The target is a bacterial cupin type-2 domain-containing protein: MKIISLSEYQQFSSEKMKKNNIFQTERFFCDVYCFEPGQEQKGHIHGEQDKVYLVLEGQGTFQVGAEKQVLGPGQGTMAPAGEEHGVKNHTNQRLKVLVFVAPNP

The starting antibody Fv, with heavy (HC) and light (LC) chains each numbered sequentially: VH: QVQLEQSGAEVKKPGSSVKVSCKASGPNPVIGEISWVRQAPGQGLEWMGRILAVIGKENYAQKFQGRVTFTADKSTATSYMELRSLKSEDTAVYYCARLTRLSEGWAFLVWGLGTTVTVSS VL: DIVMTQSPLSLPVIPGEPASISCRSSQSLVDGDGDNLLDWYLQKPGQSPQLLIYLASNRASGVPDRFSGSGSGTDFTLTISRVEAEDVGVYYCLQLLQYDHLTFGGGTKLEIK

Co-folded model of the target and the binder:
């Protein structure tokens, strides 16, 4: 049984948002995305993946398709495969987002 | 770590087909996303296409569209590349490579040893 | 298609000296995360390709630290700070921005003088 502590997976970078991998199998991966103020993440590494976002701390602007919404702690959304999606930390506070992606390539 | 075991060398006549296998081995083997890459004698690497067996998705480079088919058998953790209507220009070493998630991104960490296909004429 | 152009085609080097290999793409390789989706591979004589660098600058596990990658957008460089005899082979860059149509550079053959 692999047990993790989220505090070990919350690194930030001043250059761009940081992806901290927690778990990975052939079927999925699970990361914490960490955003300094103003950082963002957009796009598809693979257009066949579903991506789930769950906000752990802070607030950010989330896009799925043509829709944009501000989400905070305890809120989440899902970007189905093929949908344009992104996250922007529009605030002056740090943003931490738990992310699940399936399938893993 | 996972290894990719490819089938042995093949000698074929023009107009025939070849089917190369790529078996994932090791503890708990799974197919993953497999790309097929070929290399003609003295030439560079050429991407042929990929298969993501988990969702049944394939993409082929335009040059091979209509002549190549990728399949997979999940029960044996084996991917297959079939190239039809062989020509002498198809003489090459054929590699399978697995796209692997690394700490920061994806890359082809694991490669098969290659399968030599010779098309005489 | 994204065209990948490597230079030089052949690179003779004296052991112990540095080497530099260029890779240029016909369009930016920056994805939506700000990552440069470019890999470097080495194919030693008689072997399969092996990963050296991913995301333009990240060294794969077990790759000696004399190898480094740099660049962004359309211009990328692989640098070997001190070439050793074991570094002989053909170096390829690969773009992964188009996940459904990957393209390799033409290759750079590194040789010992």
């Amino acid at each position: 049984m692999k047990i993790i502590s989220l505090s070990e997976y919350q690194q930030f970078s001043s250059e761009k948002m940081k992806k901290n991998n927690i778990f990975q199998t052939e079927r999925f991966f699970c990361d914490v995305y960490c955003f300094e103020p103003g950082q963002e993440q957009k796009g598809h590494i693979h257009g066949e993946q579903d991506k789930v976002y769950l906000v752990l701390e802070g607030q950010g602007t989330f896009q799925v398709g043509a829709e944009k919404q501000v989400l905070g702690p305890g809120q989440g959304t899902m970007a189905p495969a093929g949908e344009e999606h992104g996250v922007k930390n529009h605030t002056n506070q740090r943003l931490k987002v738990l992310v699940f992606v399936a399938p893993n390539p | 770590q996972v290894q990719l075991e490819q089938s042995g060398a093949e000698v074929k006549k023009p107009g025939s087909s070849v089917k190369v296998s790529c078996k994932a081995s090791g503890p708990n083997p799974v197919i993953g996303e497999i790309s097929w890459v070929r290399q003609a004698p003295g030439q560079g690497l050429e991407w042929m296409g990929r298969i993501l067996a988990v969702i049944g998705k394939e993409n082929y480079a335009q040059k091979f569209q209509g002549r190549v088919t990728f399949t997979a058998d999940k029960s044996t953790a084996t991917s297959y590349m079939e190239l039809r209507s062989l020509k002498s220009e198809d003489t090459a070493v054929y590699y399978c490579a697995r796209l692997t998630r690394l700490s920061e991104g994806w890359a082809f960490l694991v490669w098969g040893l290659g399968t030599t296909v010779t098309v005489s004429s | 298609d994204i065209v990948m152009t490597q230079s030089p085609l052949s690179l003779p080097v004296i052991p112990g000296e540095p080497a530099s290999i260029s890779c240029r793409s016909s369009q930016s390789l920056v994805d939506g995360d700000g990552d440069n989706l470019l890999d470097w591979y080495l194919q030693k004589p008689g072997q399969s390709p092996q990963l050296l660098i991913y995301l333009a600058s990240n060294r794969a596990s077990g790759v000696p630290d004399r190898f480094s990658g740099s660049g962004s957008g359309t211009d990328f460089t692989l640098t070997i700070s001190r070439v050793e005899a074991e570094d002989v082979g053909v170096y390829y860059c690969l773009q992964l921005l188009q996940y459904d149509h990957l393209t390799f550079g033409g290759g750079t053959k590194l040789e010992i003088k």

All structures and effects here are computed predictions of the interface, not measurements.

HC G32, in CDR-H1, has no steady target contact. If we make HC G32A, do we lose affinity?

Prediction: No, affinity is kept. The added methyl only grazes target P105, apparently too little to matter. The starting design remains the current lead.

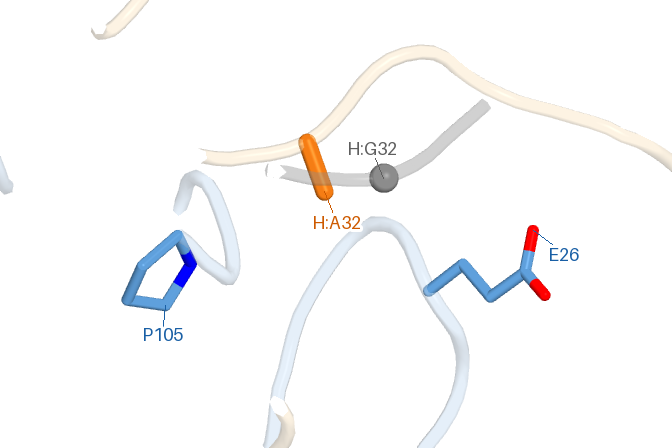
HC G32A near target E26 and P105, with the old side chain gray, the new orange and target residues blue. Only one of the repeated predictions is pictured each time, with dashes for its possible hydrogen bonds; the description keeps to bonds found in a majority of the models.

HC V30 rests against target E26, and LC G32, in CDR-L1, forms a backbone hydrogen bond with target K42. Does HC V30T + LC G32P raise, lower or preserve binding?

Prediction: It raises it, and this mutant becomes the current lead. The pose shifts. Threonine still meets E26, while proline keeps the hydrogen bond and adds packing against target K42 and H44. This mutant alone cannot separate the two swaps.

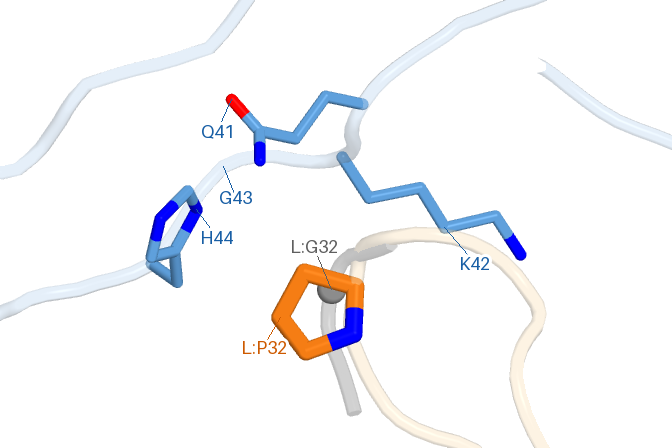
LC G32P with target Q41, K42, G43 and H44.

HC T30 lies against target E26. What's the binding outcome of reverting it with HC T30V?

Prediction: No meaningful shift, so threonine stays. Valine makes the same contact, which points to LC P32 as the source of the earlier gain.

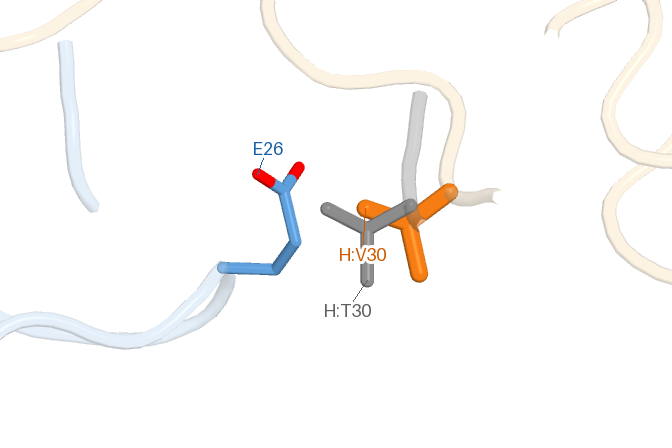
HC T30V beside target E26.

HC R101, in CDR-H3, lies across target N21 and Q24 and forms a salt bridge with target D31. If we make HC R101T, do we lose affinity?

Prediction: Yes, affinity falls sharply, and no reliable pose emerges. Threonine lacks the reach and charge to pair with D31, and its branched side chain may also suit the loop poorly.

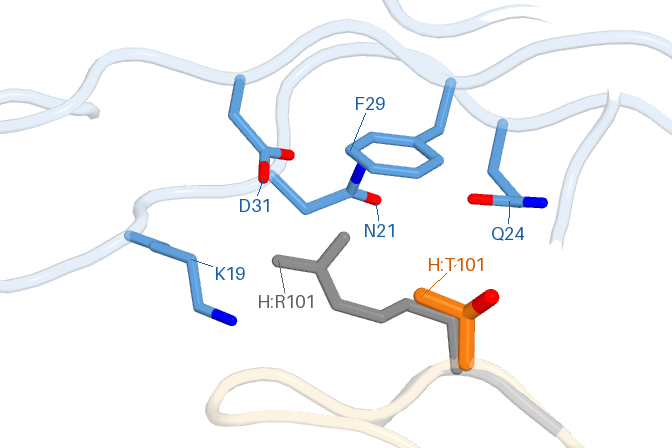
HC R101T, overlaid on the earlier pose, with target K19, N21, Q24, F29 and D31.

HC S103, also in CDR-H3, only brushes target K19. Does HC S103R raise, lower or preserve binding?

Prediction: It lowers it greatly, leaving the docking uncertain. A bulky, positive side chain is probably unwelcome so near the target's lysines.

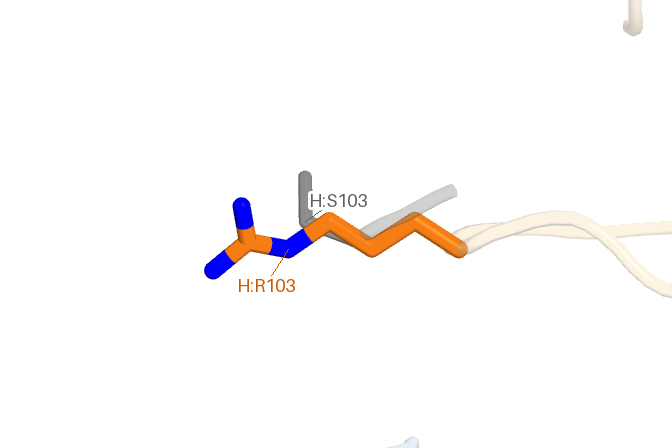
HC S103R, with no target residue close enough to draw.

LC D33, in CDR-L1, forms a salt bridge with target K19 and a hydrogen bond with target Q41, and packs against both and against M17. What's the binding outcome of LC D33E?

Prediction: A reduction. Glutamate keeps both polar links but loses the packing on M17 and K19. The charge suits the site, but the extra methylene seems to spoil the fit.

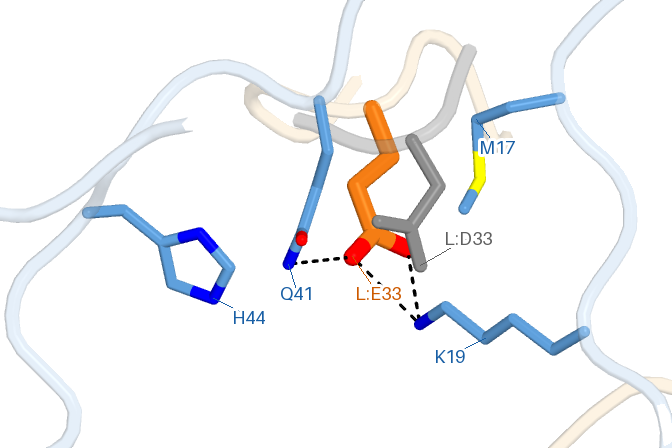
LC D33E with target M17, K19, Q41 and H44.

Next along the loop, LC G34 makes glancing contact with target K16. If we make LC G34R, do we lose affinity?

Prediction: Yes, affinity falls. Arginine also just skims K16, while contacts elsewhere rearrange and LC P32 loses its backbone bond to target K42. The loop may need glycine's flexibility, or the two positive charges may repel.

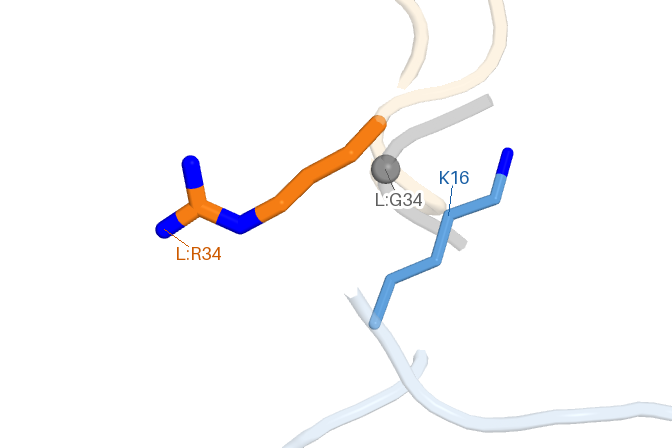
LC G34R near target K16.

HC R101 pairs with target D31, and LC D35 with target K16. Does HC R101P + LC D35Y raise, lower or preserve binding?

Prediction: It lowers it severely, with no dependable pose. Neither new residue can form a salt bridge, and proline may distort CDR-H3. The share of each swap is unknown.

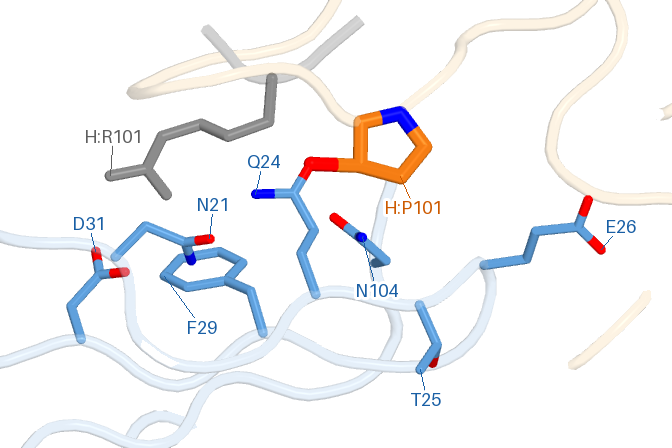
HC R101P with target N21, Q24, T25, E26, F29, D31 and N104.

LC D33 sits among target M17, K19 and Q41. What's the binding outcome of LC D33R?

Prediction: A large reduction, and the complex cannot be placed with confidence. Arginine is longer than aspartate and brings a like charge to K19, which likely explains why it fares worse than glutamate.

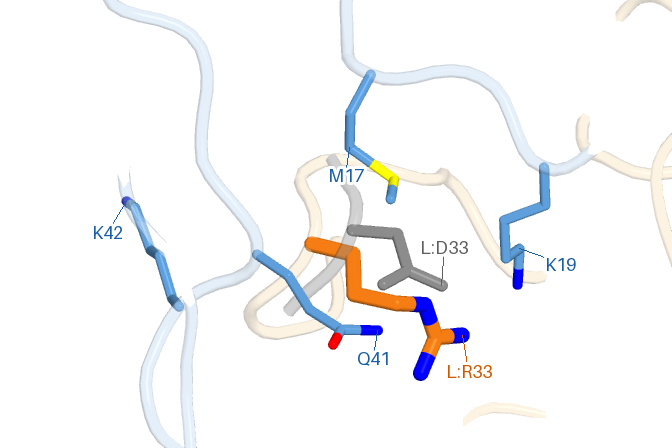
LC D33R, overlaid on the earlier pose, with target M17, K19, Q41 and K42.

HC S103 has only its faint contact with target K19. If we make HC S103G, do we lose affinity?

Prediction: No, we gain a great deal, and this mutant becomes the current lead. Glycine makes no steady contact itself. Its neighbor HC E104, however, gains a salt bridge to target K16, packing on K18 and a backbone hydrogen bond to K19. Removing the side chain probably lets the loop settle against this strand.

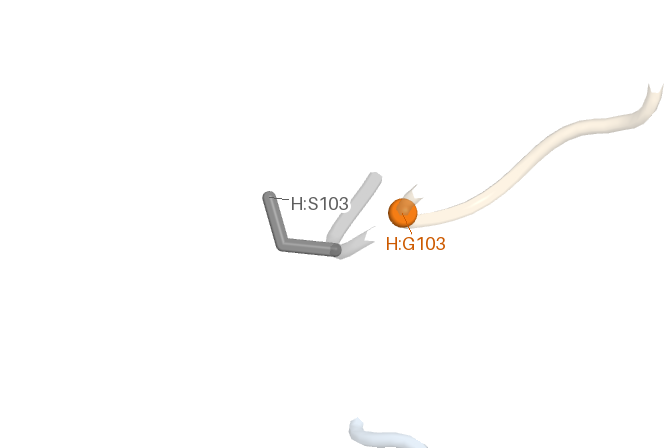
HC S103G, with no target residue within drawing range.

LC P32 packs against target K42 and H44 and bonds to the K42 backbone. Does LC P32G raise, lower or preserve binding?

Prediction: It lowers it. The backbone bond survives, but the ring's packing disappears, as does that of LC D33 on target K19. Proline likely supplies both contact surface and a steadier loop.

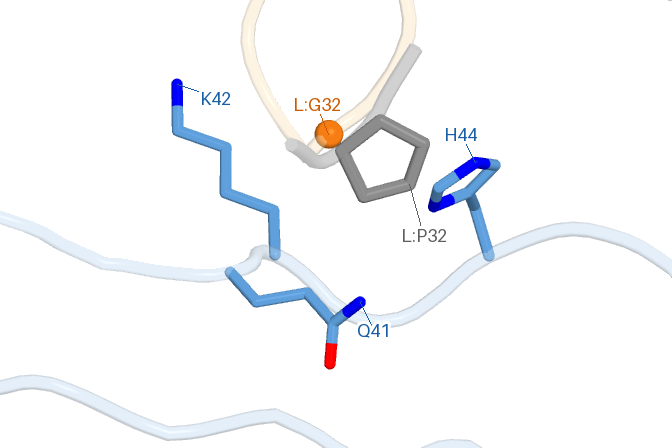
LC P32G with target Q41, K42 and H44.

HC E104 forms salt bridges with target K16 and K18 and hydrogen bonds with K19. What's the binding outcome of HC E104Q?

Prediction: A reduction. Glutamine keeps the packing on K18 and K19 and a bond to the K19 backbone, but loses both salt bridges. Since the shapes are so similar, charge appears to be what counts.

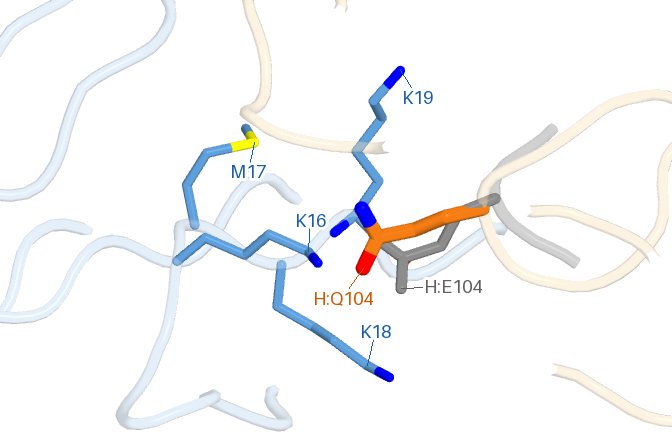
HC E104Q with target K16, M17, K18 and K19.

In the current lead, HC T30 both touches and hydrogen bonds to target E26. If we make HC T30Y, do we lose affinity?

Prediction: No, affinity is kept, and the current lead stands. Tyrosine packs on E26 without the hydrogen bond, suggesting that this position tolerates varied side chains.

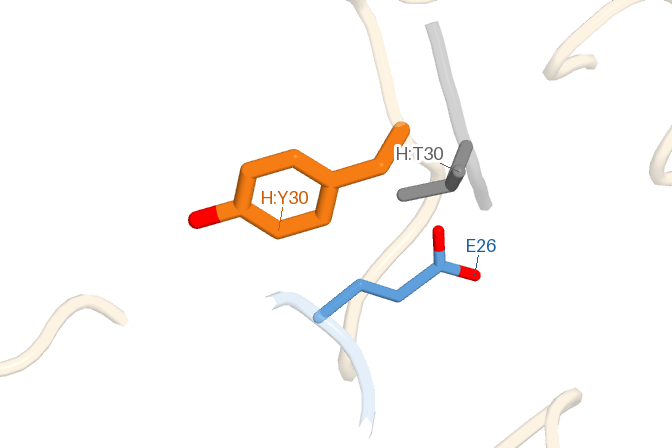
HC T30Y beside target E26.

HC E33, in CDR-H1, rests against target P105. Does HC E33T raise, lower or preserve binding?

Prediction: It raises it, making this mutant the current lead. Threonine keeps the packing and adds a hydrogen bond to the P105 backbone. HC L52 gains contact with target E48, though HC R50 loses its salt bridge there. A short hydrogen-bond donor seems to suit this spot better than a long acid.

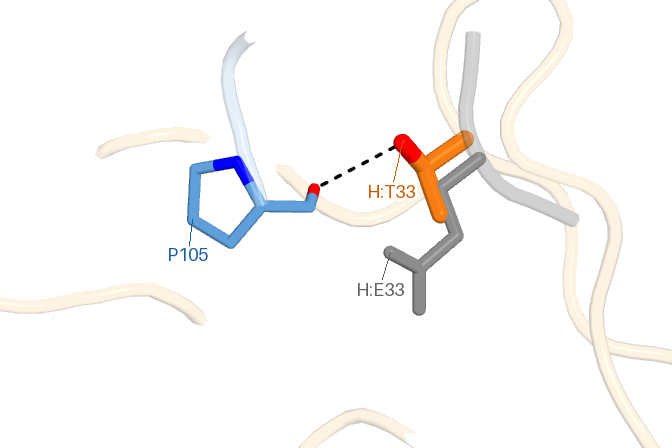
HC E33T beside target P105.

In CDR-H2, HC L52 and K57 both pack on target E48, and K57 also forms a salt bridge with it. What's the binding outcome of HC L52T + K57N?

Prediction: A reduction. Threonine leaves E48 and scarcely reaches target N104, while asparagine touches E48 without the charge pairing. Either loss could be responsible.

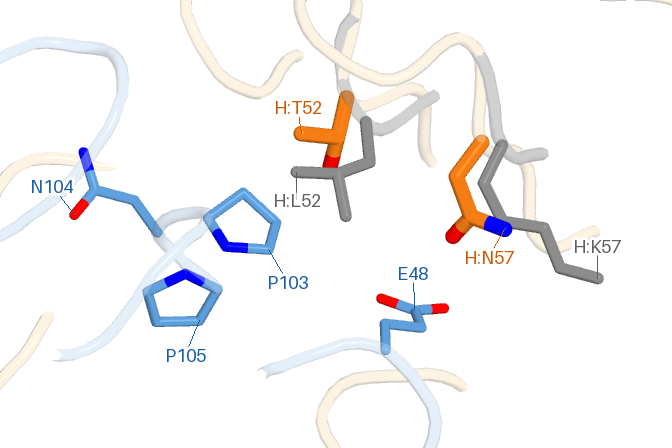
HC L52T + K57N with target E48, P103, N104 and P105.

HC L52 contacts target E48, while HC R101 contacts target N21, Q24 and D31. If we make HC L52Y + R101G, do we lose affinity?

Prediction: Yes, affinity falls. Tyrosine spreads across target E48, P103 and P105, while glycine makes only a backbone hydrogen bond to Q24. The lost D31 salt bridge is a plausible cause. The drop is milder than with R101T, but the current lead has changed since then, and neither swap is tested alone.

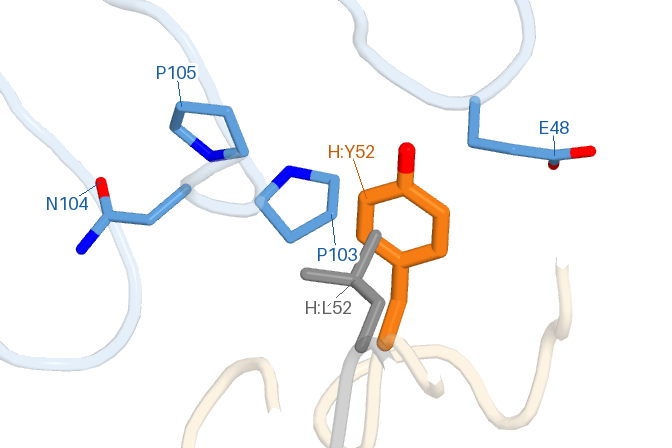
HC L52Y with target E48, P103, N104 and P105.

The best design carries HC V30T + E33T + S103G and LC G32P, and is predicted to bind far better than the start: VH: QVQLEQSGAEVKKPGSSVKVSCKASGPNPTIGTISWVRQAPGQGLEWMGRILAVIGKENYAQKFQGRVTFTADKSTATSYMELRSLKSEDTAVYYCARLTRLGEGWAFLVWGLGTTVTVSS VL: DIVMTQSPLSLPVIPGEPASISCRSSQSLVDPDGDNLLDWYLQKPGQSPQLLIYLASNRASGVPDRFSGSGSGTDFTLTISRVEAEDVGVYYCLQLLQYDHLTFGGGTKLEIK

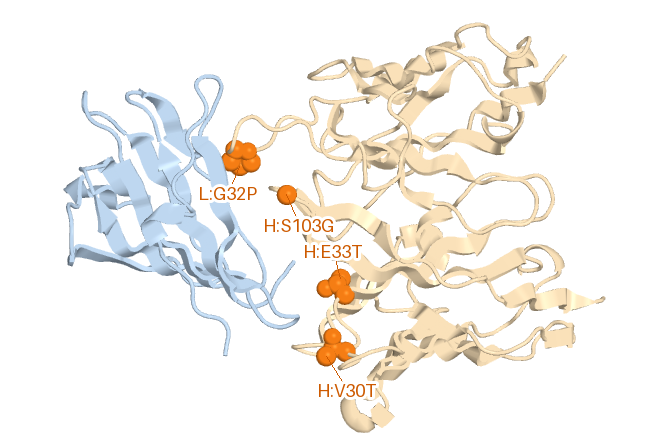
The final complex, with the target pale blue, the binder pale orange and changed side chains as orange spheres.

The predictions favor acids facing the target's lysines: glutamate at HC 104 for K16 and K18, and the shorter aspartate at LC 33 for K19 and Q41. They also favor arginine at HC 101, reaching target D31. LC D35, paired with target K16, and HC L52 and K57, on target E48, look worth keeping, though they were changed only in double mutants.

Around these charges, the favored residues are compact: glycine at HC 103 and LC 34, proline at LC 32 against target K42 and H44, and threonine at HC 33 against target P105. HC L99 and W106 also pack on P105 but remain untested, while HC 30 is permissive. The swaps to avoid are those that put arginine near the target's lysines, lengthen LC D33, or remove the charge of HC R101 or E104.